Engineer: The target is the type-2 restriction enzyme ScaI: MKSPYHELPIEMWVTRTRELIDAHPLDPNEIYEVVLTVWDDIFNSKIGSKPFKIGQDLFPRPQIMAYFLHELIPLEFSSRYPGVWRREETADEKDLVYIPDPNYSIEIKTSSSAKRIFGNRSYTQEAENSKKSKSGYYLAINFQRFSSSQKPRIIGVRFGWIDHFDWIGQATATGQQARLDLASERYKLLNLPLQ

The starting binder is a nanobody, numbered sequentially along its chain: QVQLQESGGGLEQPGGSLRLSCATSGVIYGLHDMGWYRQAPGKQRELVATFFKDGGTNYADFVEGRFTISRDNAKNTVYLQMNGLRPEDTAVYYCHAVGRASRSSPRGYYWGQGTQVTVSS

The predicted pose of the binder on its target:
């Protein structure tokens, strides 16, 4: 499957990304609203019989907050659209699955970085053996951590299409992380709400 | 307002055929896809077939070539031709559409009331 940006000059990428978002079965304003709703739900959750609350009694590390976003966002959409959207059921699937056409499924990336997202080094490769393509729709979420804010907020929500070759592995031999090419991250992921 | 109305369900014998119809009232702007889902007693609703705006189709594995989805653009109607019916096809069949009720509306997910298909054992 060819990239939707194949043979397009970089100055046309923003326009193509808007076309891809418009073609998606989820409304981008709803995607933005769900991310904020899920974030609020984490802080409103009651843990145990006392109860304890995140942001009052517990101050989880960023990877725990990221885990909640990864789990709760697909669950929220599957609850809104049962039978049409579901969360992943196997390691071979994207995080949020569009049952009628998996090409519209969404990979969710979260980071406590101010404006970047990261992936596993394997994201740099075409899907060999491969049951899960690293090319497709991405939802990128940046959030504040408790060490930098007493009231952490979602600071960025971006949506768009990332190709597997947009991921760049780290230079060090021990690095297991990949980053997006800067132009790709800037022009293939657009801030929500769209303006 | 977008309203979906199914028809064509009923009782049939194993190996028989039924043709389901789904008429759309109102205008769907930015139509993404239309299709059929089914829900048997005690089971979750599951995809049967999808017809995409560009004419592409997708079928659930259990269809095994027995059902065909089609669209009549002139009547804005989607059909499901069901051949080789089996008792396990017994379910309520729902028409579904993804699109907008107006140019300014958010993308919506629309369902009909359903039509019963019963295949005698």
């Amino acid at each position: 499957m060819k990239s939707p940006y194949h043979e397009l000059p970089i100055e046309m990428w923003v326009t193509r990304t808007r076309e891809l978002i418009d073609a998606h079965p989820l409304d981008p304003n709803e995607i933005y609203e769900v991310v904020l709703t899920v974030w609020d739900d984490i802080f409103n959750s009651k843990i145990g019989s006392k109860p304890f609350k995140i942001g009052q009694d517990l101050f989880p590390r960023p990877q725990i907050m990221a885990y909640f976003l990864h789990e709760l966002i697909p669950l929220e959409f599957s609850s809104r659209y049962p039978g049409v959207w579901r969360r992943e059921e196997t390691a071979d699937e994207k995080d949020l699955v569009y049952i009628p056409d998996p090409n519209y499924s969404i990979e969710i990336k979260t980071s406590s970085s101010a404006k970047r997202i990261f992936g596993n080094r394997s994201y740099t490769q075409e899907a060999e053996n491969s049951k899960k393509s690293k090319s497709g729709y991405y939802l990128a979420i940046n959030f504040q951590r408790f060490s930098s804010s007493q009231k952490p907020r979602i600071i960025g929500v971006r949506f768009g299409w990332i190709d597997h070759f947009d991921w760049i592995g780290q230079a060090t031999a021990t690095g297991q992380q990949a980053r997006l090419d800067l132009a790709s991250e800037r022009y293939k992921l657009l801030n929500l709400p769209l303006q | 307002q977008v309203q979906l109305q199914e028809s064509g369900g009923g009782l049939e014998q194993p190996g028989g055929s039924l043709r389901l119809s789904c008429a759309t009232s109102g205008v769907i702007y930015g139509l993404h896809d239309m299709g059929w889902y089914r829900q048997a007693p005690g089971k979750q609703r599951e995809l049967v077939a999808t017809f995409f705006k560009d004419g592409g189709t997708n079928y659930a594995d259990f269809v095994e070539g027995r059902f065909t989805i089609s669209r009549d653009n002139a009547k804005n109607t989607v059909y499901l031709q069901m051949n080789g019916l089996r008792p396990e096809d017994t379910a309520v069949y729902y028409c579904h559409a993804v699109g907008r009720a107006s140019r300014s509306s958010p993308r919506g997910y629309y369902w009909g009331q359903g039509t019963q298909v019963t295949v005698s054992s």

Analyst: All structures and binding effects here come from computational prediction, not laboratory measurement.

Engineer: The binder's Asp33, in CDR1, hydrogen-bonds to the target's Tyr98. What is the impact of D33I on binding strength?

Analyst: Predicted binding strength falls sharply, and the mutant has no reliable bound position. Isoleucine's side chain cannot accept a hydrogen bond, and its branched shape may also fit poorly here. The starting design remains our reference.

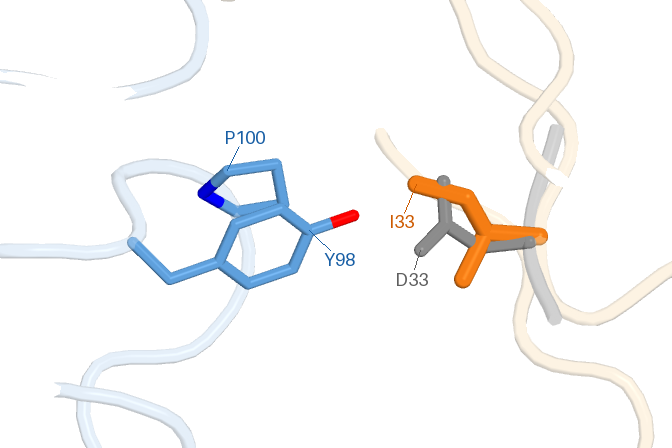
D33I laid onto the reference pose, with the old side chain gray, the new one orange, and the target's Tyr98 and Pro100 blue. Only one of the repeated predictions is pictured each time, with dashes for its possible hydrogen bonds; the text goes by what most predictions agree on, which may be fewer bonds.

Engineer: Thr50, in CDR2, rests against the target's Pro100. Can I order T50W without worrying about losing binding?

Analyst: No, binding is expected to drop steeply. No convincing complex emerges, possibly because tryptophan's double ring is too large for the space threonine occupies.

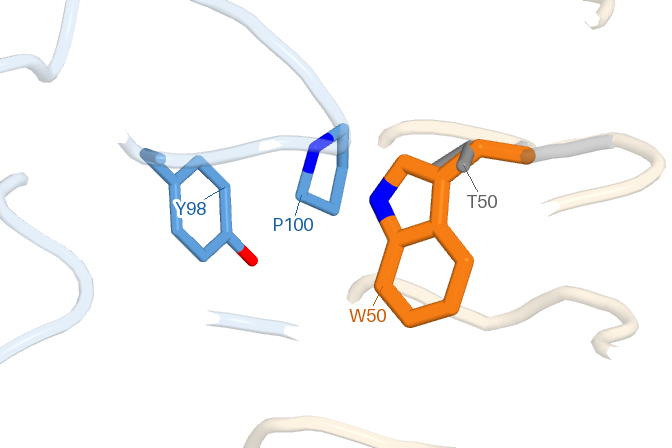
T50W overlaid on the reference pose, beside the target's Tyr98 and Pro100.

Engineer: Take D33E, V98M, P106F and R107V together. Asp33 bonds to target Tyr98. In CDR3, Val98 and Arg107 touch target Pro25, Pro106 touches target Asp27, and Arg107 hydrogen-bonds to the target backbone at Asp22 and His24. Is this mutant going to bind worse?

Analyst: Yes, far worse in the prediction, with no dependable placement. Valine cannot reproduce arginine's side-chain hydrogen bonds, which is a plausible cause, but any of the four edits could contribute.

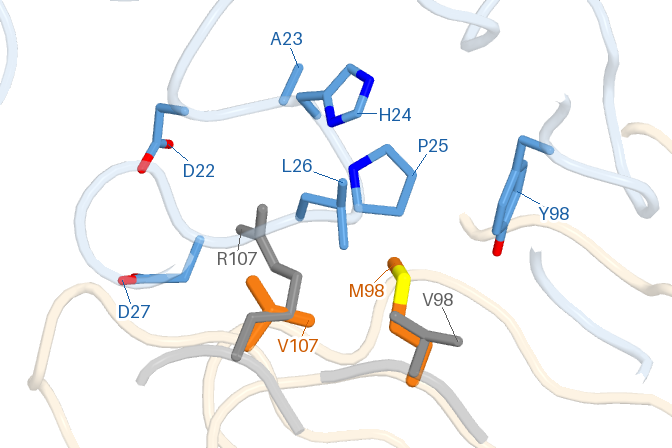
R107V and V98M on the reference pose, with target residues Asp22 through Asp27 and Tyr98.

Engineer: The next mutant has H32Y, D33P, T57I and P106R. His32, in CDR1, touches target Pro25 and hydrogen-bonds to target Tyr104. Binder Asp33 and Pro106 meet target Tyr98 and Asp27, while Thr57 in CDR2 has no stable contact. We are deciding what to keep, so should it bind worse than the reference?

Analyst: Yes, it is predicted to bind worse. Tyr32 and Ile57 make no lasting contact, and Pro33 only grazes target Tyr98. Arg106 forms salt bridges with target Asp27 and Glu33, and binder Arg107 gains hydrogen bonds. The CDR1 losses may outweigh these gains.

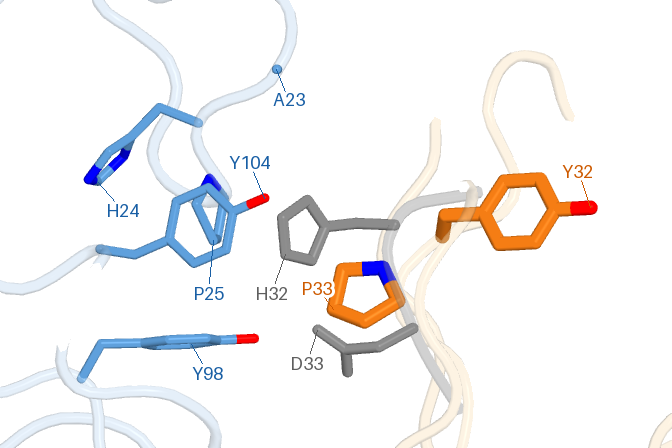
H32Y and D33P, with the target's Ala23, His24, Pro25, Tyr98 and Tyr104.

Engineer: D33P, T50I, V98I and R107S alter the residues meeting the target's Tyr98, Pro100, Pro25 and the backbone near Asp22. Is the combination harmful or helpful?

Analyst: Very harmful, according to the prediction, which finds no settled binding position. Serine is probably too short to replace Arg107 against the target backbone, though its effect is not isolated.

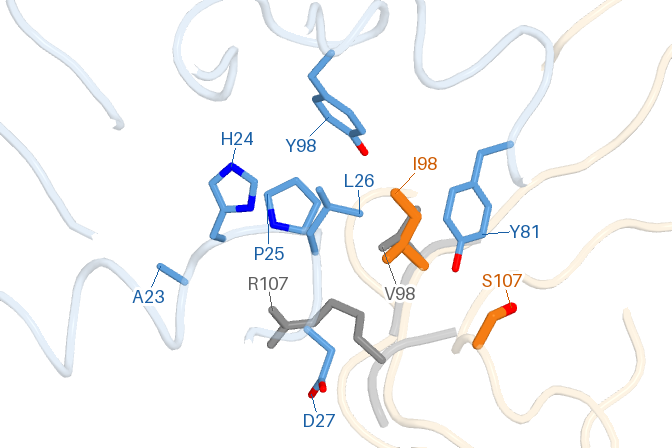
R107S and V98I on the reference pose, with target residues Ala23 through Asp27, Tyr81 and Tyr98.

Engineer: Now D33L with Y109P. Asp33 bonds to target Tyr98. Tyr109, in CDR3, lies against the target's Tyr81 and Val84 and hydrogen-bonds to its Trp85 and Pro25 backbone. What happens to binding strength?

Analyst: Computed binding strength decreases greatly, and the binder cannot be placed with confidence. Proline offers neither an aromatic ring nor a hydroxyl, which probably compounds the loss of Asp33.

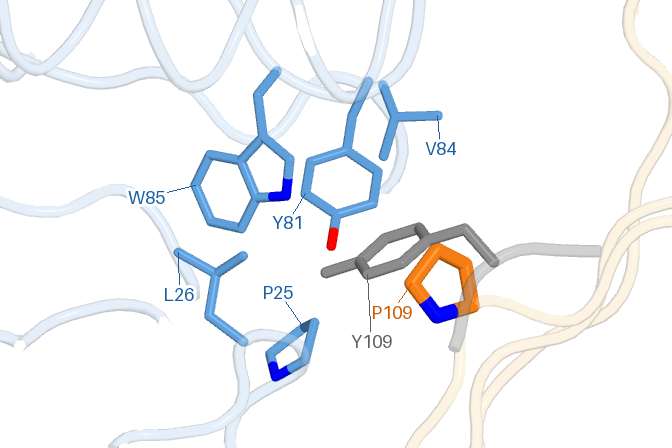
Y109P among the target's Pro25, Leu26, Tyr81, Val84 and Trp85.

Engineer: The binder's Pro106 sits against target Asp27. Can I order P106R alone without losing binding?

Analyst: Yes, binding is predicted to improve. Arg106 keeps that contact and adds salt bridges to the target's Asp27 and Glu33. A long, positive side chain seems to suit this acidic patch, so the earlier mutant containing it probably suffered from its other edits. P106R joins the reference.

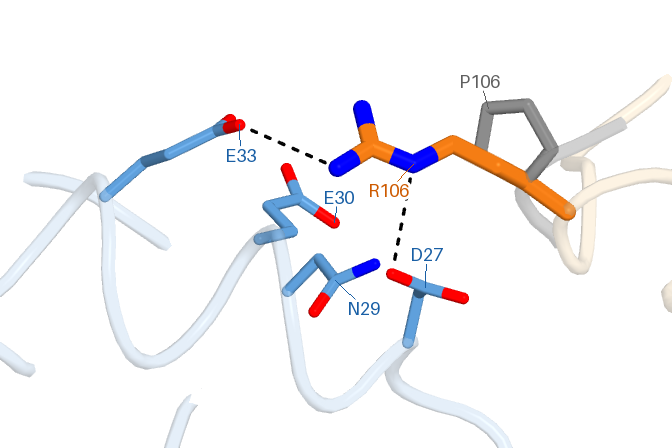
P106R beside the target's Asp27, Asn29, Glu30 and Glu33.

Engineer: Consider D33S, N58D, V98Y and R107Y. Asn58, in CDR2, hydrogen-bonds to the backbone of target Pro100, and the others meet target Tyr98 and the stretch from Asp22 to Pro25. Will this mutant bind worse?

Analyst: Yes, the modelled binding is much worse, without a trustworthy complex. Aspartate lacks asparagine's hydrogen-bond donor, and two new tyrosines might crowd the target loop, but the causes cannot be separated.

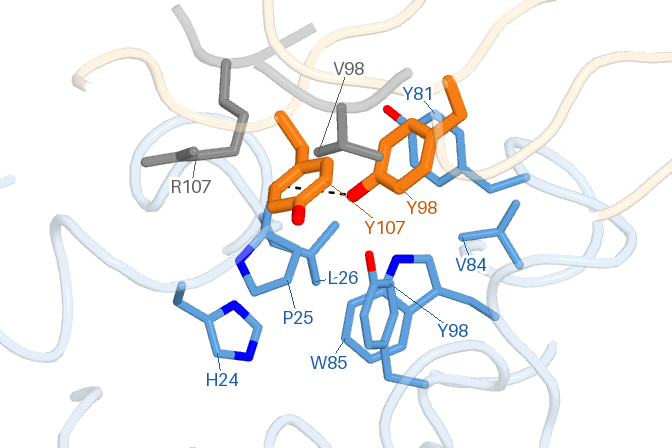
R107Y and V98Y, with the target's His24, Pro25, Leu26, Tyr81, Val84, Trp85 and Tyr98.

Engineer: Another candidate has D33Y, F52Y, R100W and R106H. Phe52, in CDR2, lies against target Pro100 and Asp101, and Arg100, in CDR3, brushes target Asp22. Asp33 has its hydrogen bond and Arg106 its salt bridges. Before we decide on keeping it, should it bind worse than the reference?

Analyst: Yes, far worse by prediction, and its position is uncertain. It trades two arginines near acidic residues for largely neutral rings and replaces Asp33, so both charge and bulk may matter.

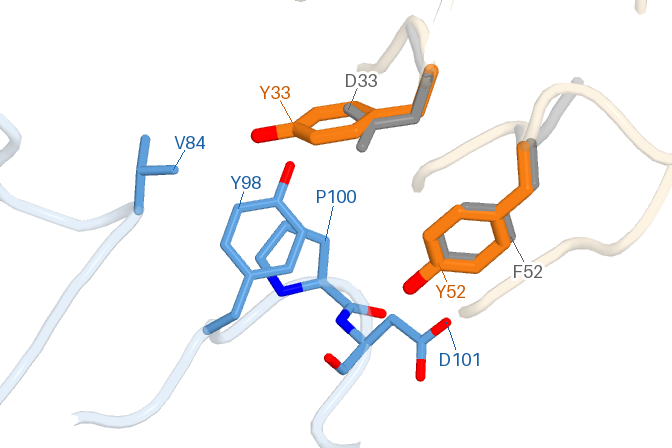
F52Y and D33Y on the reference pose, with the target's Val84, Tyr98, Pro100 and Asp101.

Engineer: What about T50D, F52L, R107P and Y109W? The two CDR2 residues touch target Pro100, while the two CDR3 residues hydrogen-bond to the target backbone around Pro25. Harmful or helpful?

Analyst: Strongly harmful, the prediction suggests, with no credible docking. Proline cannot donate arginine's hydrogen bonds and tryptophan lacks tyrosine's hydroxyl, so CDR3 may lose its hold. The individual effects remain unknown.

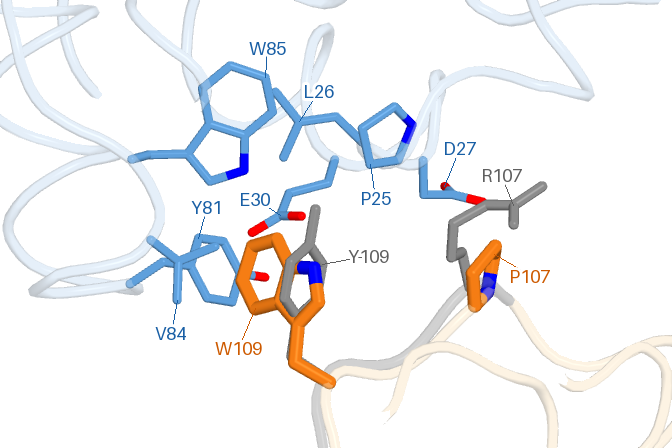
Y109W and R107P on the reference pose, with the target's Pro25, Leu26, Asp27, Glu30, Tyr81, Val84 and Trp85.

Engineer: D33L, R100W, R106L and R107S replace the partner of target Tyr98 and three arginines facing the target between Asp22 and Glu33. How does that affect binding strength?

Analyst: Expected binding strength drops heavily, leaving no clear bound arrangement. Stripping three positive charges from beside an acidic surface is a likely contributor, as is losing Asp33.

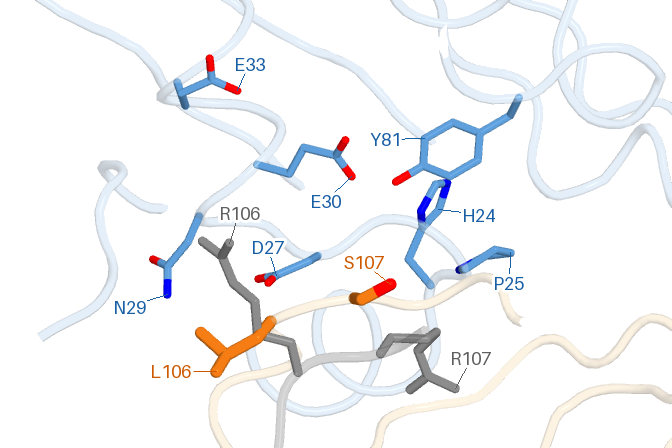
R107S and R106L, with the target's His24, Pro25, Asp27, Asn29, Glu30, Glu33 and Tyr81.

Engineer: In CDR1, Gly30 has no stable contact, while His32 touches the target's Pro25, Tyr98 and Tyr104, hydrogen-bonding to the last. Can I order G30R with H32Y without losing binding?

Analyst: Yes, predicted binding improves, although neither new residue contacts the target consistently. Binder Arg100 and Arg107 gain hydrogen bonds to the target backbone at Asp22 and Ile21, and binder Arg103 gains a salt bridge to Asp22. Some contacts disappear, including Asp33's bond to target Tyr98, so that bond alone may not explain Asp33's importance. The benefit may be an indirect shift in fit, and neither edit can be credited alone. Both enter the reference.

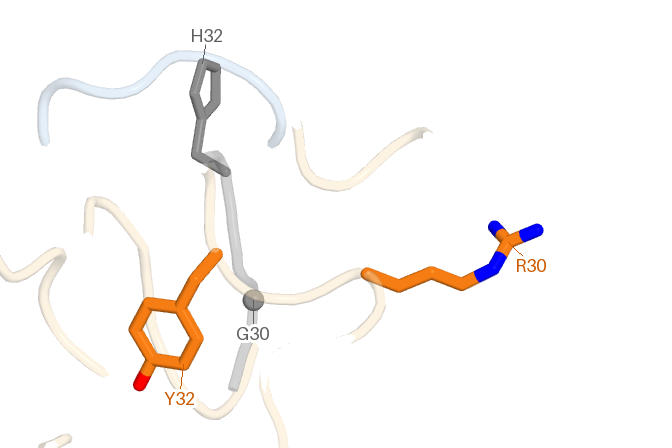
H32Y and G30R, with the old binder laid onto the new pose and no target residue near enough to draw.

Engineer: Next are R100N, R103N, R106T and Y109H, all in CDR3. Arg100 and Arg103 form salt bridges with target Asp22, Arg106 now skims target Asp27, and Tyr109 sits against target Tyr81, Val84 and Trp85. Is this going to bind worse?

Analyst: Yes, it is computed to be far worse. Neither asparagine holds a contact, and Thr106 only skims Asp27. His109 keeps the target's Pro25 backbone and Tyr81 but loses Val84 and Trp85. Lost charge pairing and a smaller ring could both be responsible.

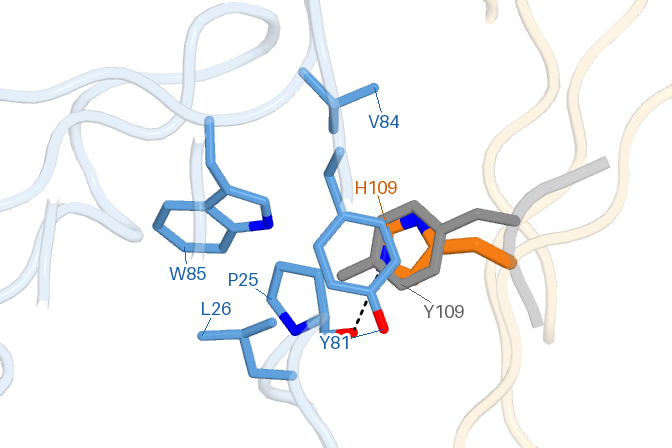
Y109H with the target's Pro25, Leu26, Tyr81, Val84 and Trp85.

Engineer: We are also weighing whether to keep F52L, R100H, R107N and Y109I. Phe52 touches target Pro100 and Asp101, Arg100 pairs with target Asp22, Arg107 bonds along the target backbone from Ile21 to Leu26, and Tyr109 meets the patch around target Trp85. Should this mutant bind worse than the reference?

Analyst: Yes, much worse in the model, with no well-defined complex. Asparagine probably cannot span the backbone that arginine reaches, and isoleucine lacks tyrosine's ring and hydroxyl, though neither edit is isolated.

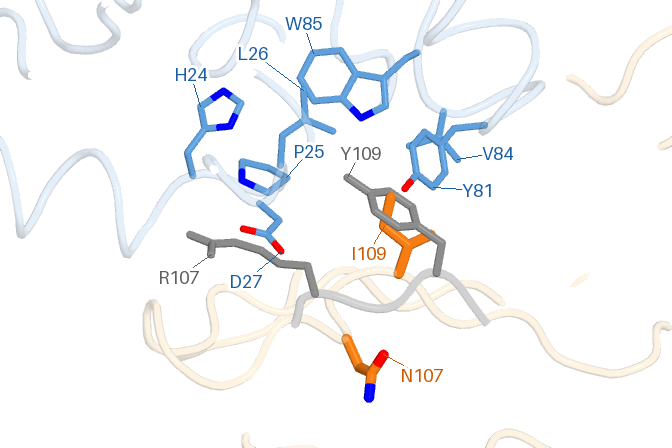
R107N and Y109I, with target residues His24 through Asp27, Tyr81, Val84 and Trp85.

Engineer: Now L31I, F52L, R103P and S104T. Leu31 in CDR1 and Ser104 in CDR3 have no regular partners, Phe52 touches target Pro100 and Asp101, and Arg103 pairs with target Asp22. Harmful or helpful?

Analyst: Helpful, the prediction indicates. Leu52 retains target Asp101, while Ile31, Pro103 and Thr104 make no persistent contact. Binder Arg30 now forms a salt bridge with target Asp22, and both Arg30 and Tyr32 hydrogen-bond to that residue's backbone, which Arg100 releases. The loops may have resettled to bring CDR1 into play. All four edits pass into the reference.

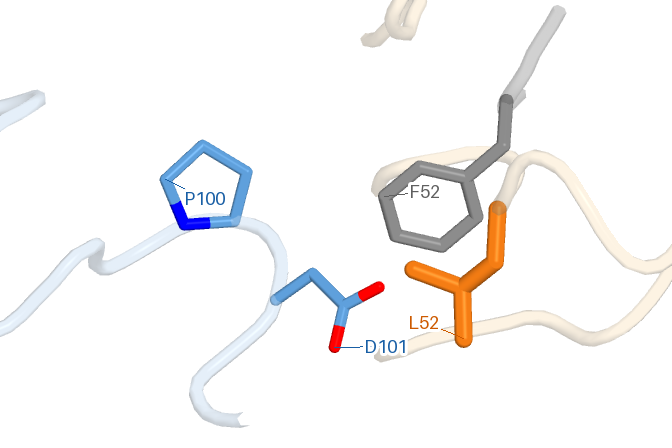
F52L beside the target's Pro100 and Asp101.

Engineer: The binder's Arg100 still has a salt bridge to target Asp22. What is the impact of R100W alone?

Analyst: Predicted binding strength decreases sharply. Trp100 hardly reaches Asp22, binder Arg30 loses its bonds there too, and Asp33 stops resting on target Tyr98. A bulky neutral ring seems to disrupt the whole charged cluster.

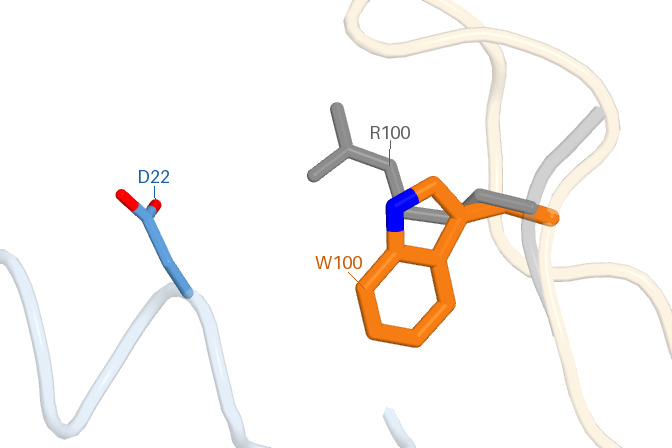
R100W next to the target's Asp22.

Engineer: Ser105, in CDR3, lightly touches target Asp27. Can I order S105P without losing binding?

Analyst: Yes, binding is expected to hold about steady. Pro105 grazes target Asp27 and Asn29. Binder Arg106 and Arg107 lose salt bridges to target Glu33 and Asp27, and the contacts do not explain why that costs so little. The edit is not carried forward.

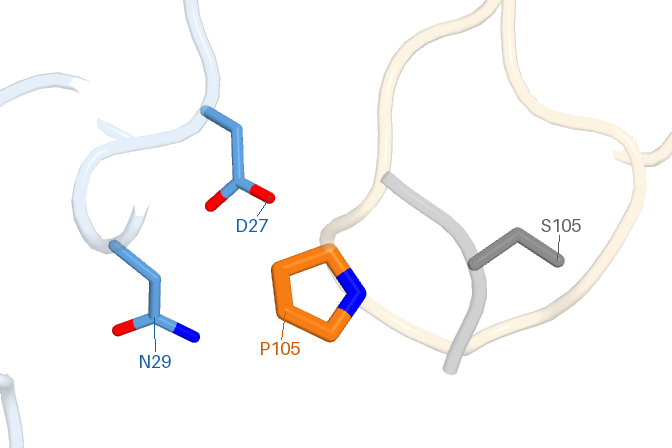
S105P near the target's Asp27 and Asn29, with the old binder laid onto the new pose.

Engineer: Binder Thr50 touches target Pro100, and Tyr109 hydrogen-bonds to the target's Trp85 and Pro25 backbone. Is T50I with Y109F going to bind worse?

Analyst: Yes, far worse, as modelled. Ile50 still touches Pro100, and Phe109 lies against target Leu26, Tyr81, Val84 and Trp85, but the hydrogen bonds are gone, and binder His96 leaves Val84. That suggests the tyrosine hydroxyl matters, although T50I may share the blame.

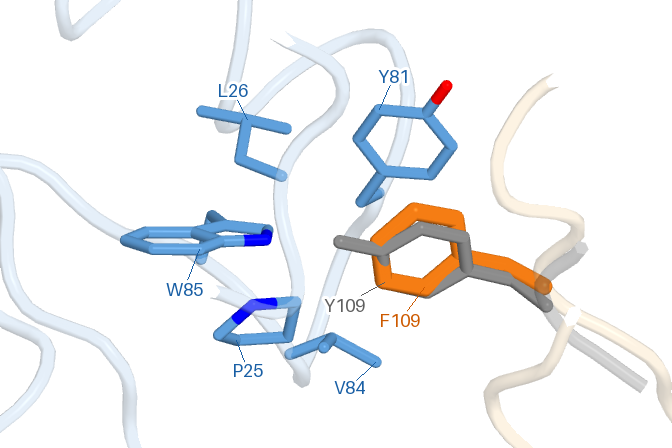
Y109F with the target's Pro25, Leu26, Tyr81, Val84 and Trp85.

Engineer: Which design is best overall?

Analyst: The one carrying G30R, L31I, H32Y, F52L, R103P, S104T and P106R. It has a confidently modelled interface and is predicted to bind far better than the start. Its sequence is: QVQLQESGGGLEQPGGSLRLSCATSGVIYRIYDMGWYRQAPGKQRELVATFLKDGGTNYADFVEGRFTISRDNAKNTVYLQMNGLRPEDTAVYYCHAVGRASPTSRRGYYWGQGTQVTVSS

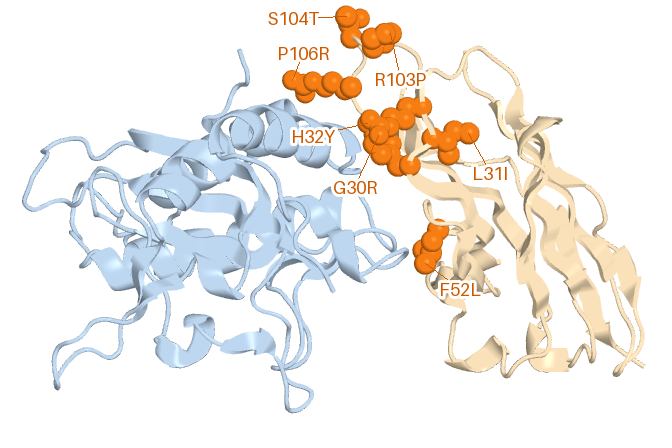
The final complex, with the target pale blue, the binder pale orange and side chains that differ from the start as orange spheres.

Engineer: What does this target want from a binder?

Analyst: The predictions favor positive side chains facing the target's Asp22, Asp27 and Glu33. Single edits support arginine at binder positions 100 and 106, while Arg30 and Tyr32 helped as a pair. Not every salt bridge is needed, since Arg103 was replaced in an improved mutant.

They also favor keeping Arg107, which bonds along the target backbone, and Tyr109, which combines aromatic packing with hydrogen bonding, although both were only changed alongside other edits. Facing target Tyr98 and Pro100, the small polar Asp33 and Thr50 are preferred, while binder position 52 can accommodate leucine.

The edits to avoid, by these predictions, are isoleucine at 33, tryptophan at 50 or 100, and combinations that remove the hydrogen-bonding groups at 107 or 109.